Editing a minibinder against a HEAT repeat protein

The surface this binder covers is rich in arginine and lysine, whose side chains offer both positively charged tips and long hydrocarbon stems. It spans helices and loops of a HEAT repeat domain-containing protein from Paenibacillaceae.

The target sequence, possibly one domain of that protein: MKTKPNQIKADPAEPEAVDPVVELKRAASRTSDWRARQQAASELAALKAPQSAAILRRLLADDPVHPVREAAYRGLVSLGEPAQAPVRKGSVPVKGLDKIVVRVRKSLADGHSFADFKEKLKKMRLDVYDVLEGDKGAEFDGWLEEQWKASFERK

The starting 86-residue minibinder: GIEGLSEDEKEDLAFDILFNYGEEKGENFDAEELLNLLKEAGFTYDDLSEDAIRALMVYFQNYSPEPKEVYYDPDLFEEYLERFLQ

The predicted pose of the binder on its target:
């Protein structure tokens, strides 16, 4: 519940404060939106909360997006915590991607464009779209188009 | 029911229900209403693929009117789905 009981205006009228750590933990735990997870890592490090190091260690160990792992690493270093710099993984960070691409392609009419495919992937599997965009960076569109084209040779 | 469907067909049906519900409801998205549609179609938790579970999690995080901690913890989310879709 955010906001107000019937209060005398002399007291703060602002909504009940949410603990910043709770908000940042939620942001760091989003299934999509890697940029939000990256920002949360930086803010957790700046906050220096008791929970910061544990959340950052989880992101460093487990996050599929390299920039998020880098932000977690830098956060741990700034906290004086032991950490190893992340190594960029060579594999695609999405299990079963071939099947996902085929499902999205089949949900669209024959003759659809790559732009149609990209938008439908985003709508159907924002988690996959987000992770691949974060992993591939500037090469995302070209790489995704190759996956889309290749899907027509699969079932 | 979904008896007799392959794993791929079950996954296709789950995504059809999820996507069509999200498109129809927009701002009126209700997490339990969506889970009831899956239950009425015959899904139990064990019928949901890992991909379908992640997609549900994304929808609940982004479209439910109130944030709930269960939507942001994979283990708690799976327990939540198990209870709902017995």
């Amino acid at each position: 519940m955010k906001t107000k009981p019937n209060q005398i205006k002399a007291d703060p009228a602002e909504p009940e404060a949410v603990d910043p750590v709770v908000e940042l933990k939620r942001a760091a735990s989003r299934t999509s939106d890697w940029r939000a997870r990256q920002q949360a890592a930086s803010e957790l490090a700046a906050l220096k909360a008791p929970q910061s190091a544990a959340i950052l260690r989880r992101l460093l160990a487990d996050d599929p997006v390299h920039p998020v792992r880098e932000a977690a690493y830098r956060g741990l270093v700034s906290l004086g915590e032991p950490a190893q710099a992340p190594v960029r993984k060579g594999s695609v960070p999405v299990k079963g991607l071939d099947k996902i691409v085929v499902r999205v392609r089949k949900s669209l009419a024959d003759g659809h464009s790559f732009a149609d495919f990209k938008e439908k992937l985003k709508k159907m599997r924002l988690d996959v779209y987000d992770v691949l965009e974060g992993d591939k960076g500037a090469e995302f569109d070209g790489w995704l188009e190759e996956q889309w084209k290749a899907s027509f040779e699969r079932k | 029911g979904i008896e007799g469907l392959s794993e791929d067909e079950k996954e296709d049906l789950a995504f059809d229900i999820l996507f069509n519900y999200g498109e129809e409801k927009g701002e009126n998205f209700d997490a339990e209403e969506l889970l009831n549609l899956l239950k009425e179609a015959g899904f139990t938790y064990d019928d949901l693929s890992e991909d379908a579970i992640r997609a549900l999690m994304v929808y609940f995080q982004n479209y439910s009117p109130e944030p709930k901690e269960v939507y942001y913890d994979p283990d708690l989310f799976e327990e939540y789905l198990e209870r709902f879709l017995q």

The binder's first helix lies against target Lys99, Arg103, Lys120, Met124 and Arg125. Its third helix meets the target around Thr31 and from Lys123 to Asp127, and the following loop reaches target Arg26, Ser29 and Arg30.

All structures and effects on binding here are computational predictions, not measurements. Each mutant is made from the working design, meaning the best so far, and edits always name binder residues.

1. Problem: If p.Tyr59Val, p.Gln61His, p.Glu69Tyr and p.Tyr72Trp are made, would you call the result a stronger or weaker binder? Solution: Much weaker, by prediction. In the third helix, Val59 loses tyrosine's hydrogen bond to the target's Lys123 backbone, and His61 loses glutamine's bonds to target Thr31. In the loop, Tyr69 replaces a salt bridge to target Arg26 with packing, while Trp72 keeps target Arg30 but leaves Arg26 and Ser29. The binder also shifts. Lost polar pairings probably contribute, though no single edit can be blamed. The starting design stays.

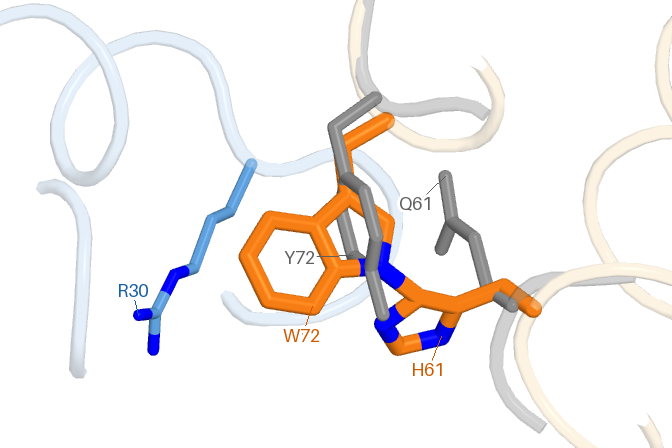
Edits p.Tyr72Trp and p.Gln61His near target Arg30, with the old binder laid onto the new pose, old side chains gray, new ones orange and the target blue. Each close-up shows one of several predicted models, with close polar atoms joined by dashes; the text counts only contacts that most of the models share.

2. Problem: Imagine a mutant differing from the working design only by p.Phe15Tyr and p.Asn62Phe. How would its affinity compare? Solution: Predicted affinity is far lower, and neither edit is kept. Binder Phe15, in the first helix, rests against target Arg103 and Arg125, and binder Asn62, in the third, hydrogen-bonds to target Arg30. Phenylalanine's side chain cannot make that bond, but the mutant cannot be placed reliably, so its contacts are unknown.

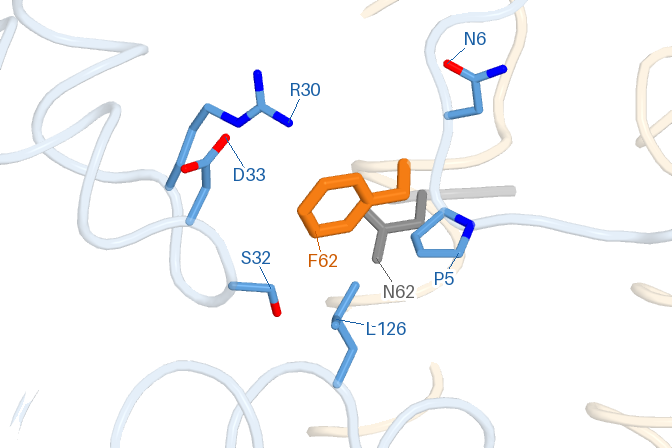
The p.Asn62Phe edit, with target residues including Arg30, Ser32, Asp33 and Leu126.

3. Problem: Does p.Glu11Leu give better affinity than the working design has? Solution: No, its computed affinity is far poorer. In the first helix, binder Glu11 both lies along target Arg103 and forms a salt bridge with it. Leucine preserves only the packing, which suggests that a greasy contact cannot replace negative charge here. Glutamate stays.

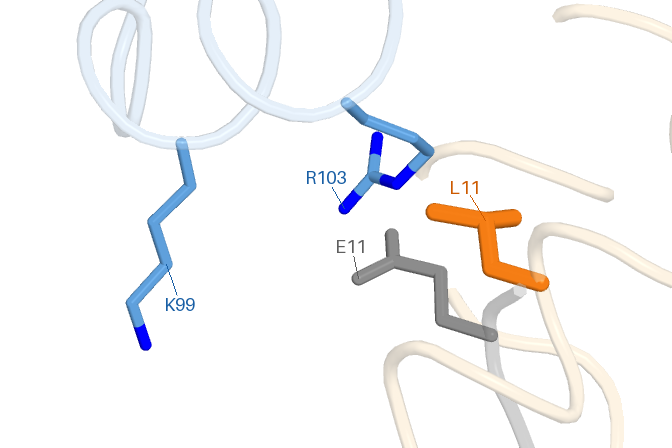
The p.Glu11Leu edit beside target Lys99 and Arg103.

4. Problem: Is it true, as a colleague thinks, that the p.Asp8Glu mutant binds more poorly than the working design? Solution: Yes, the prediction agrees. Binder Asp8, in the first helix, forms a salt bridge with target Lys99, whereas glutamate only grazes target Lys106. The charge is unchanged, so the extra methylene probably misplaces the carboxylate. Aspartate stays.

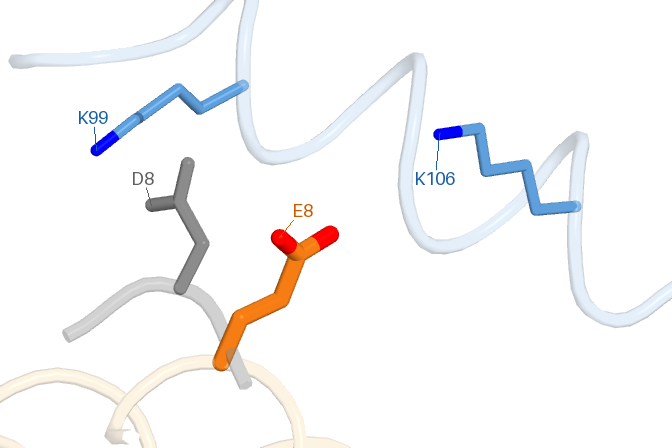
The p.Asp8Glu edit with target Lys99 and Lys106.

5. Problem: Does p.Gly22Lys undermine what the working design already does well? Solution: No, it builds on it, improving predicted binding. Binder Gly22 has no lasting target contact. Lysine just brushes target Lys123, while binder Tyr59 loses its hydrogen bond to that residue's backbone. These contacts do not explain the gain, though replacing flexible glycine may steady the first helix. The edit joins the working design.

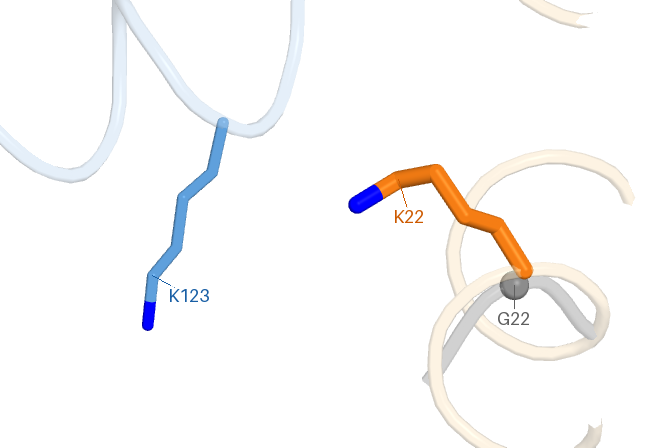
The p.Gly22Lys edit beside target Lys123.

6. Problem: If p.Val58Tyr is made, is the result a stronger or weaker binder? Solution: Weaker, as modelled. In the third helix, binder Val58 nestles among target Thr31, Ser32, Leu126 and Asp127. Tyrosine keeps all but Thr31. Neighbours gain contacts, but binder Phe15 comes off target Met124, and binder Asp51 stops packing against target Arg125. The ring may be too bulky to fit without disturbing its surroundings. Valine stays.

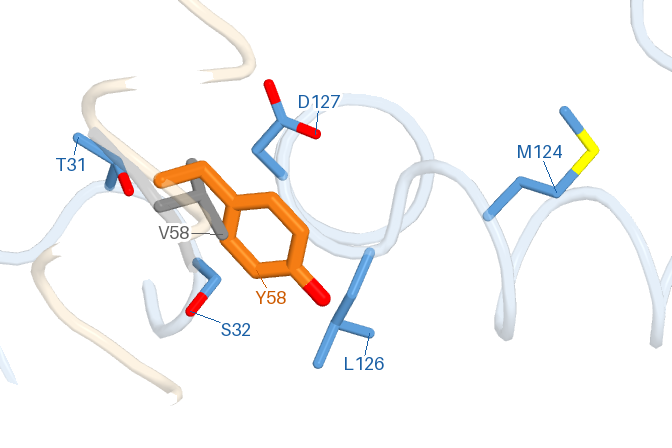
The p.Val58Tyr edit among target Thr31, Ser32, Met124, Leu126 and Asp127.

7. Problem: Imagine the working design altered only by p.Tyr45Phe and p.Pro67Val. How would its affinity compare? Solution: Expected affinity is higher. Both positions lie in loops: binder residue 45 has no steady target contact in either form, and Val67 leans on target Arg26 as proline does. Elsewhere, binder Lys22 gains a hydrogen bond to the target's Lys123 backbone, while binder Glu11 loses its salt bridges. The contacts give no clear cause, and neither edit is tested alone. Both are carried forward.

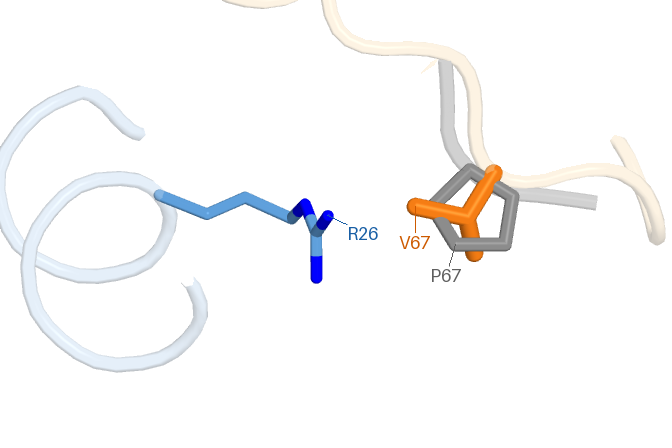
The p.Pro67Val edit beside target Arg26.

8. Problem: Does p.Val58Tyr give better affinity in this updated working design? Solution: No, predicted affinity is poorer. Tyrosine exchanges valine's contact with target Thr31 for Leu126. Binder Glu50 gains a salt bridge to target Lys95, but binder Phe15 and Asp51 again lose their packing against target Met124 and Arg125, respectively. The repetition supports a size limit, and valine stays.

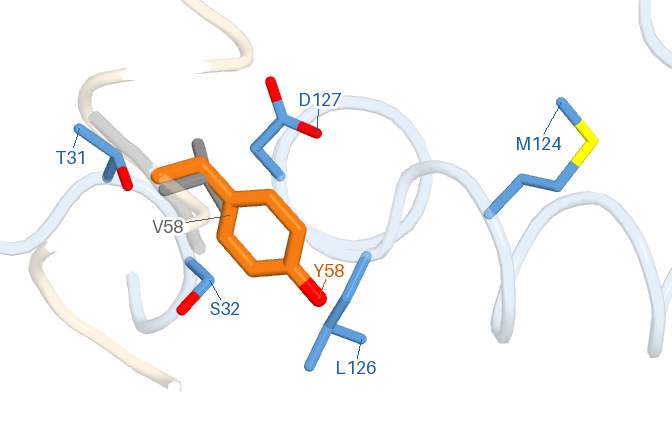
The p.Val58Tyr edit with target Thr31, Ser32, Met124, Leu126 and Asp127.

9. Problem: A colleague thinks that p.Leu34Phe with p.Val58Tyr binds more poorly than the working design. Is that true? Solution: Yes, far more poorly in the prediction. Binder position 34, in the second helix, makes no steady target contact before or after. Tyr58 again trades target Thr31 for Leu126, with the same packing losses at binder Phe15 and Asp51, and binder Lys22 loses its bond to target Lys123. The drop exceeds that of tyrosine alone, suggesting that Phe34 adds a cost. Neither is kept.

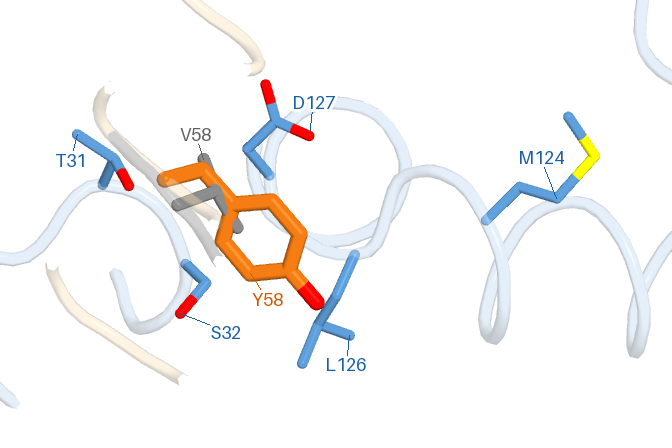
The p.Val58Tyr edit of this pair, near target Thr31, Ser32, Leu126 and Asp127.

10. Problem: Does p.Arg54Ser undermine what the working design does well? Solution: No, predicted binding keeps pace. Binder Arg54, in the third helix, presses against target Asp127 but sits near the like charge of target Arg125. Serine removes that charge and hydrogen-bonds to Asp127, perhaps balancing the lost packing. Without a clear gain, the working design retains arginine.

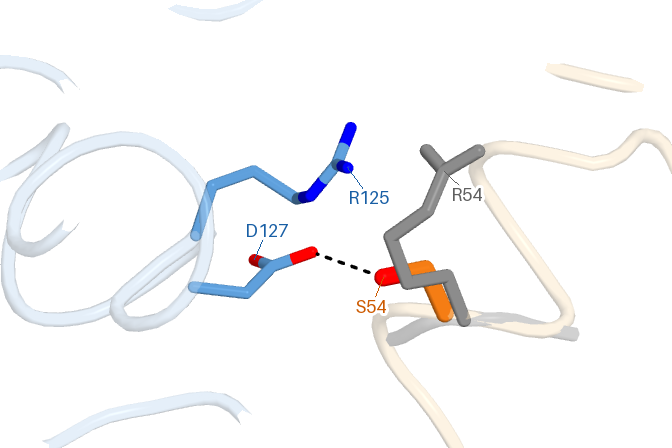
The p.Arg54Ser edit beside target Arg125 and Asp127.

11. Problem: With p.Lys22Gly and p.Val58Tyr, would you call the binder stronger or weaker? Solution: Much weaker, by computation. Glycine gives up lysine's hydrogen bond to the target's Lys123 backbone, and binder Phe19 also leaves that residue. Tyr58 once more swaps target Thr31 for Leu126. The pair fares worse than tyrosine alone, consistent with Lys22 being useful. Both edits are dropped.

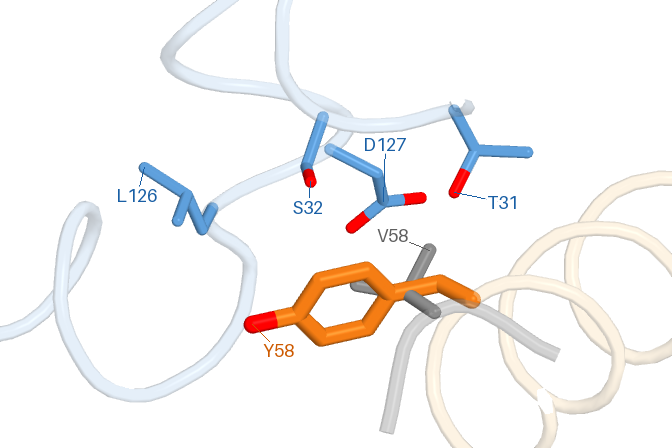
The p.Val58Tyr edit among target Thr31, Ser32, Leu126 and Asp127.

12. Problem: Imagine a mutant differing only by p.Glu11Tyr and p.Tyr72Glu. How would its affinity compare? Solution: Modelled affinity is far below the working design's. Binder Tyr11 keeps target Arg103 and adds Met124, but carries no charge. Binder Tyr72 spreads across target Arg26, Ser29 and Arg30, whereas glutamate scarcely reaches Arg26. Losing the acid at one site, the ring at the other, or both could explain the fall. Neither edit is kept.

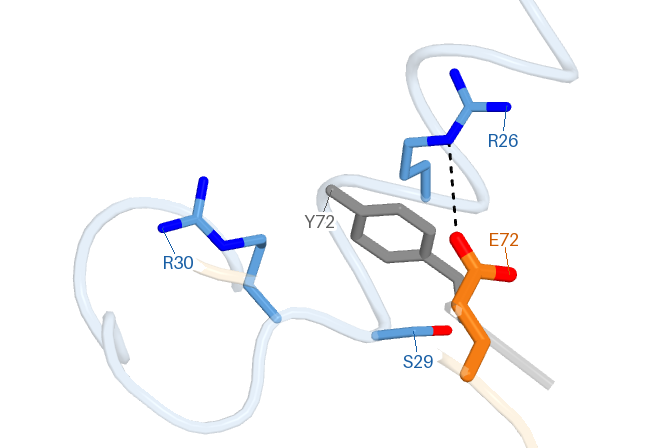
The p.Tyr72Glu edit with target Arg26, Ser29 and Arg30.

13. Problem: Do p.Glu11Arg, p.Glu23Tyr, p.Val58Ala and p.Tyr72Phe together give better affinity? Solution: No, expected affinity is far poorer. No trustworthy binding arrangement emerges, so only the old contacts guide us. Arg11 would bring positive charge toward target Arg103, and Ala58 would offer less to target Thr31, Ser32 and Asp127. Phe72 lacks tyrosine's hydroxyl, and Tyr23 replaces a first-helix acid that merely skims target Lys123. These effects cannot be separated, and the working design stands.

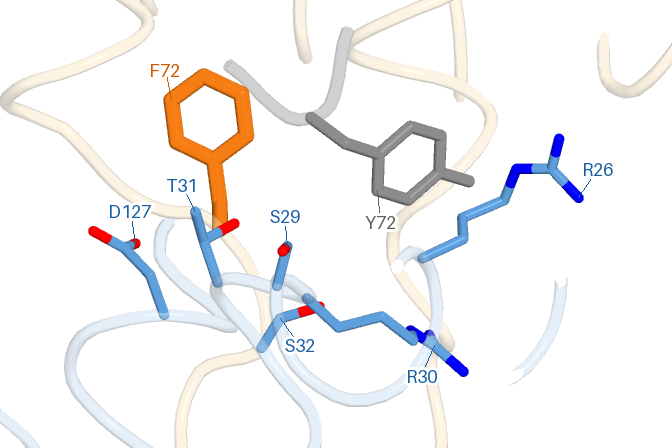
The p.Tyr72Phe edit, with the mutant laid onto the earlier design's pose, near target Arg26, Ser29 and Arg30.

14. Problem: Is a colleague justified in thinking that p.Leu34Phe alone weakens binding? Solution: Yes, predicted binding is weaker. Neither side chain holds a target contact, yet the third helix's contacts change. Binder Ala55 and Tyr59 gain some, while binder Asp51 and Arg54 lose packing against target Arg125 and Asp127, respectively. A larger residue in the second helix may alter how the helices sit together. Leucine stays.

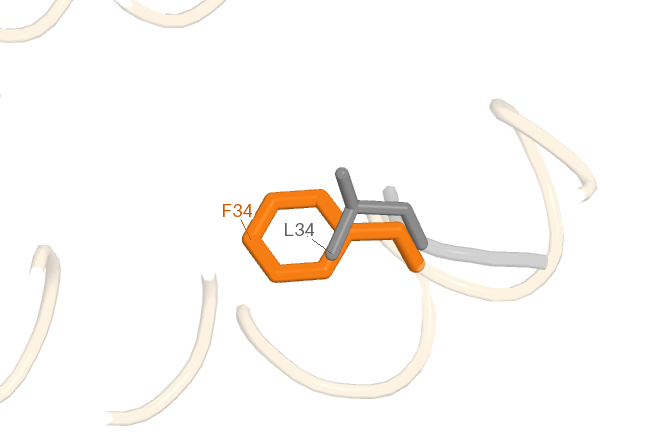
The p.Leu34Phe edit, with no target residue close enough to draw.

15. Problem: Do p.Glu23Lys, p.Arg54Asp, p.Ala55Leu and p.Glu69Gln undermine what the working design does well? Solution: Yes, predicted binding falls sharply. The mutant's placement is uncertain, leaving any explanation tentative. Gln69 cannot keep glutamate's salt bridge to target Arg26, while Lys23 and Asp54 could meet like charges at target Lys123 and Asp127. Leu55 adds bulk where alanine only just reaches target Arg125. None is kept.

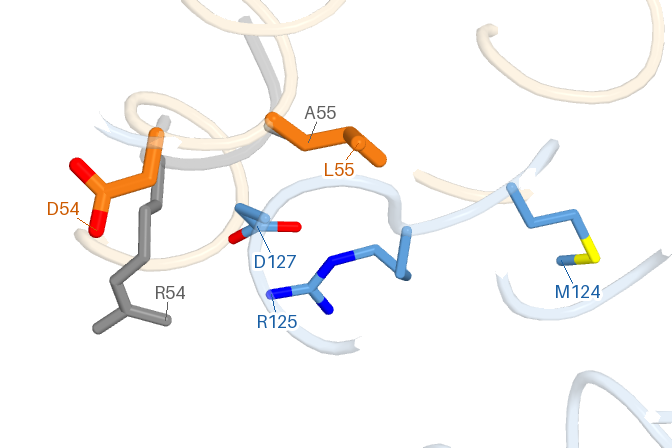
Edits p.Arg54Asp and p.Ala55Leu with target Met124, Arg125 and Asp127.

16. Problem: If p.Asp12Glu, p.Phe19Met, p.Arg54Ser and p.Tyr59Asn are made, is the binder stronger or weaker? Solution: Stronger, by prediction. In the first helix, Met19 preserves phenylalanine's packing against target Lys120, Lys123 and Met124. Glu12 loses aspartate's salt bridge to target Arg103, but binder Glu11 regains one, and binder Asp8 switches from target Lys99 to Arg103. Ser54 removes a positive charge near target Arg125, and Asn59 gives up a hydrogen bond to the target's Met124 backbone. Better charge pairing may outweigh the losses, though no edit earns the credit alone. All four are carried forward.

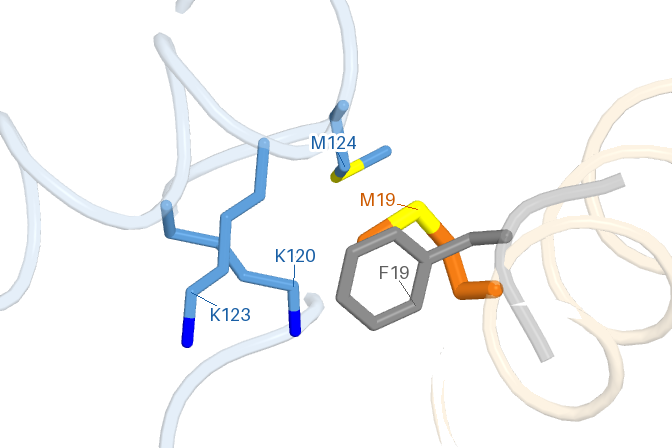
The p.Phe19Met edit against target Lys120, Lys123 and Met124.

17. Problem: Imagine this working design with p.Met19Tyr and p.Ser54Lys. How would its affinity compare? Solution: Computed affinity is far lower. Tyr19 covers the same target residues as methionine. Lys54 keeps serine's faint contact with target Asp127 but loses that with Arg125. Meanwhile, target Arg103 loses its bonds to binder Asp8 and its packing with binder Phe15. The more polar ring or the restored positive charge may unsettle the interface. Neither edit is kept.

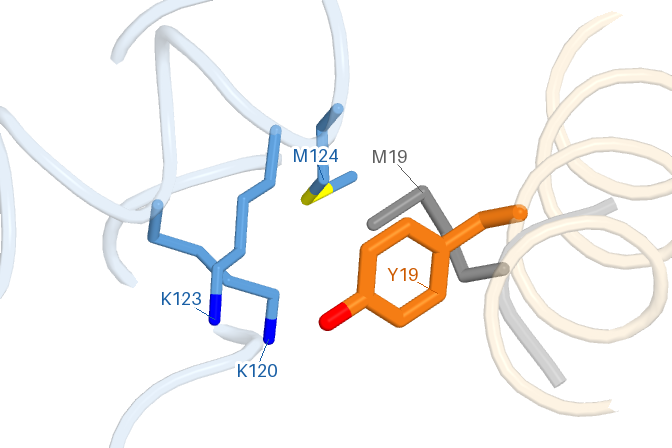
The p.Met19Tyr edit against target Lys120, Lys123 and Met124.

The best design overall is mutant 16, predicted to bind far better than the start. It carries p.Asp12Glu, p.Phe19Met, p.Gly22Lys, p.Tyr45Phe, p.Arg54Ser, p.Tyr59Asn and p.Pro67Val.

Its sequence: GIEGLSEDEKEELAFDILMNYKEEKGENFDAEELLNLLKEAGFTFDDLSEDAISALMVNFQNYSPEVKEVYYDPDLFEEYLERFLQ

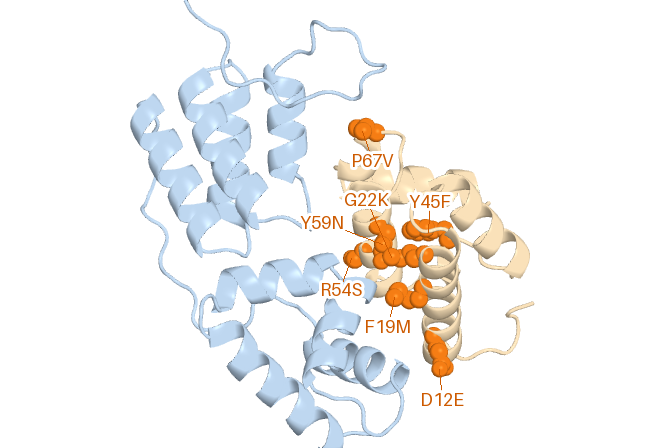
The whole final complex, with the target pale blue, the binder pale orange and side chains that differ from the start as orange spheres.

On the binder's first helix, the predictions favor the acids Asp8 and Glu11 facing target Arg103. Nonpolar Phe15 and Met19 cover target Met124 and the surrounding basic side chains, and lysine is preferred to glycine at binder position 22.

On the third helix, they favor acidic Asp51 against target Arg125, compact Val58 by target Ser32 and Asp127, and the amides Gln61 and Asn62 bonding to the target loop from Arg30 to Ser32. Small, neutral serine is acceptable at binder position 54. In the binder's loop, Val67 and aromatic Tyr72 cover target Arg26, with the ring extending to Ser29 and Arg30. Several of these preferences rest only on contacts or grouped edits.

The single edits give the clearest guidance on what to avoid in the binder: predicted binding suffers from lengthening Asp8 to glutamate, replacing Glu11 with leucine, or putting a bulky ring at position 58 or even at position 34, away from the interface.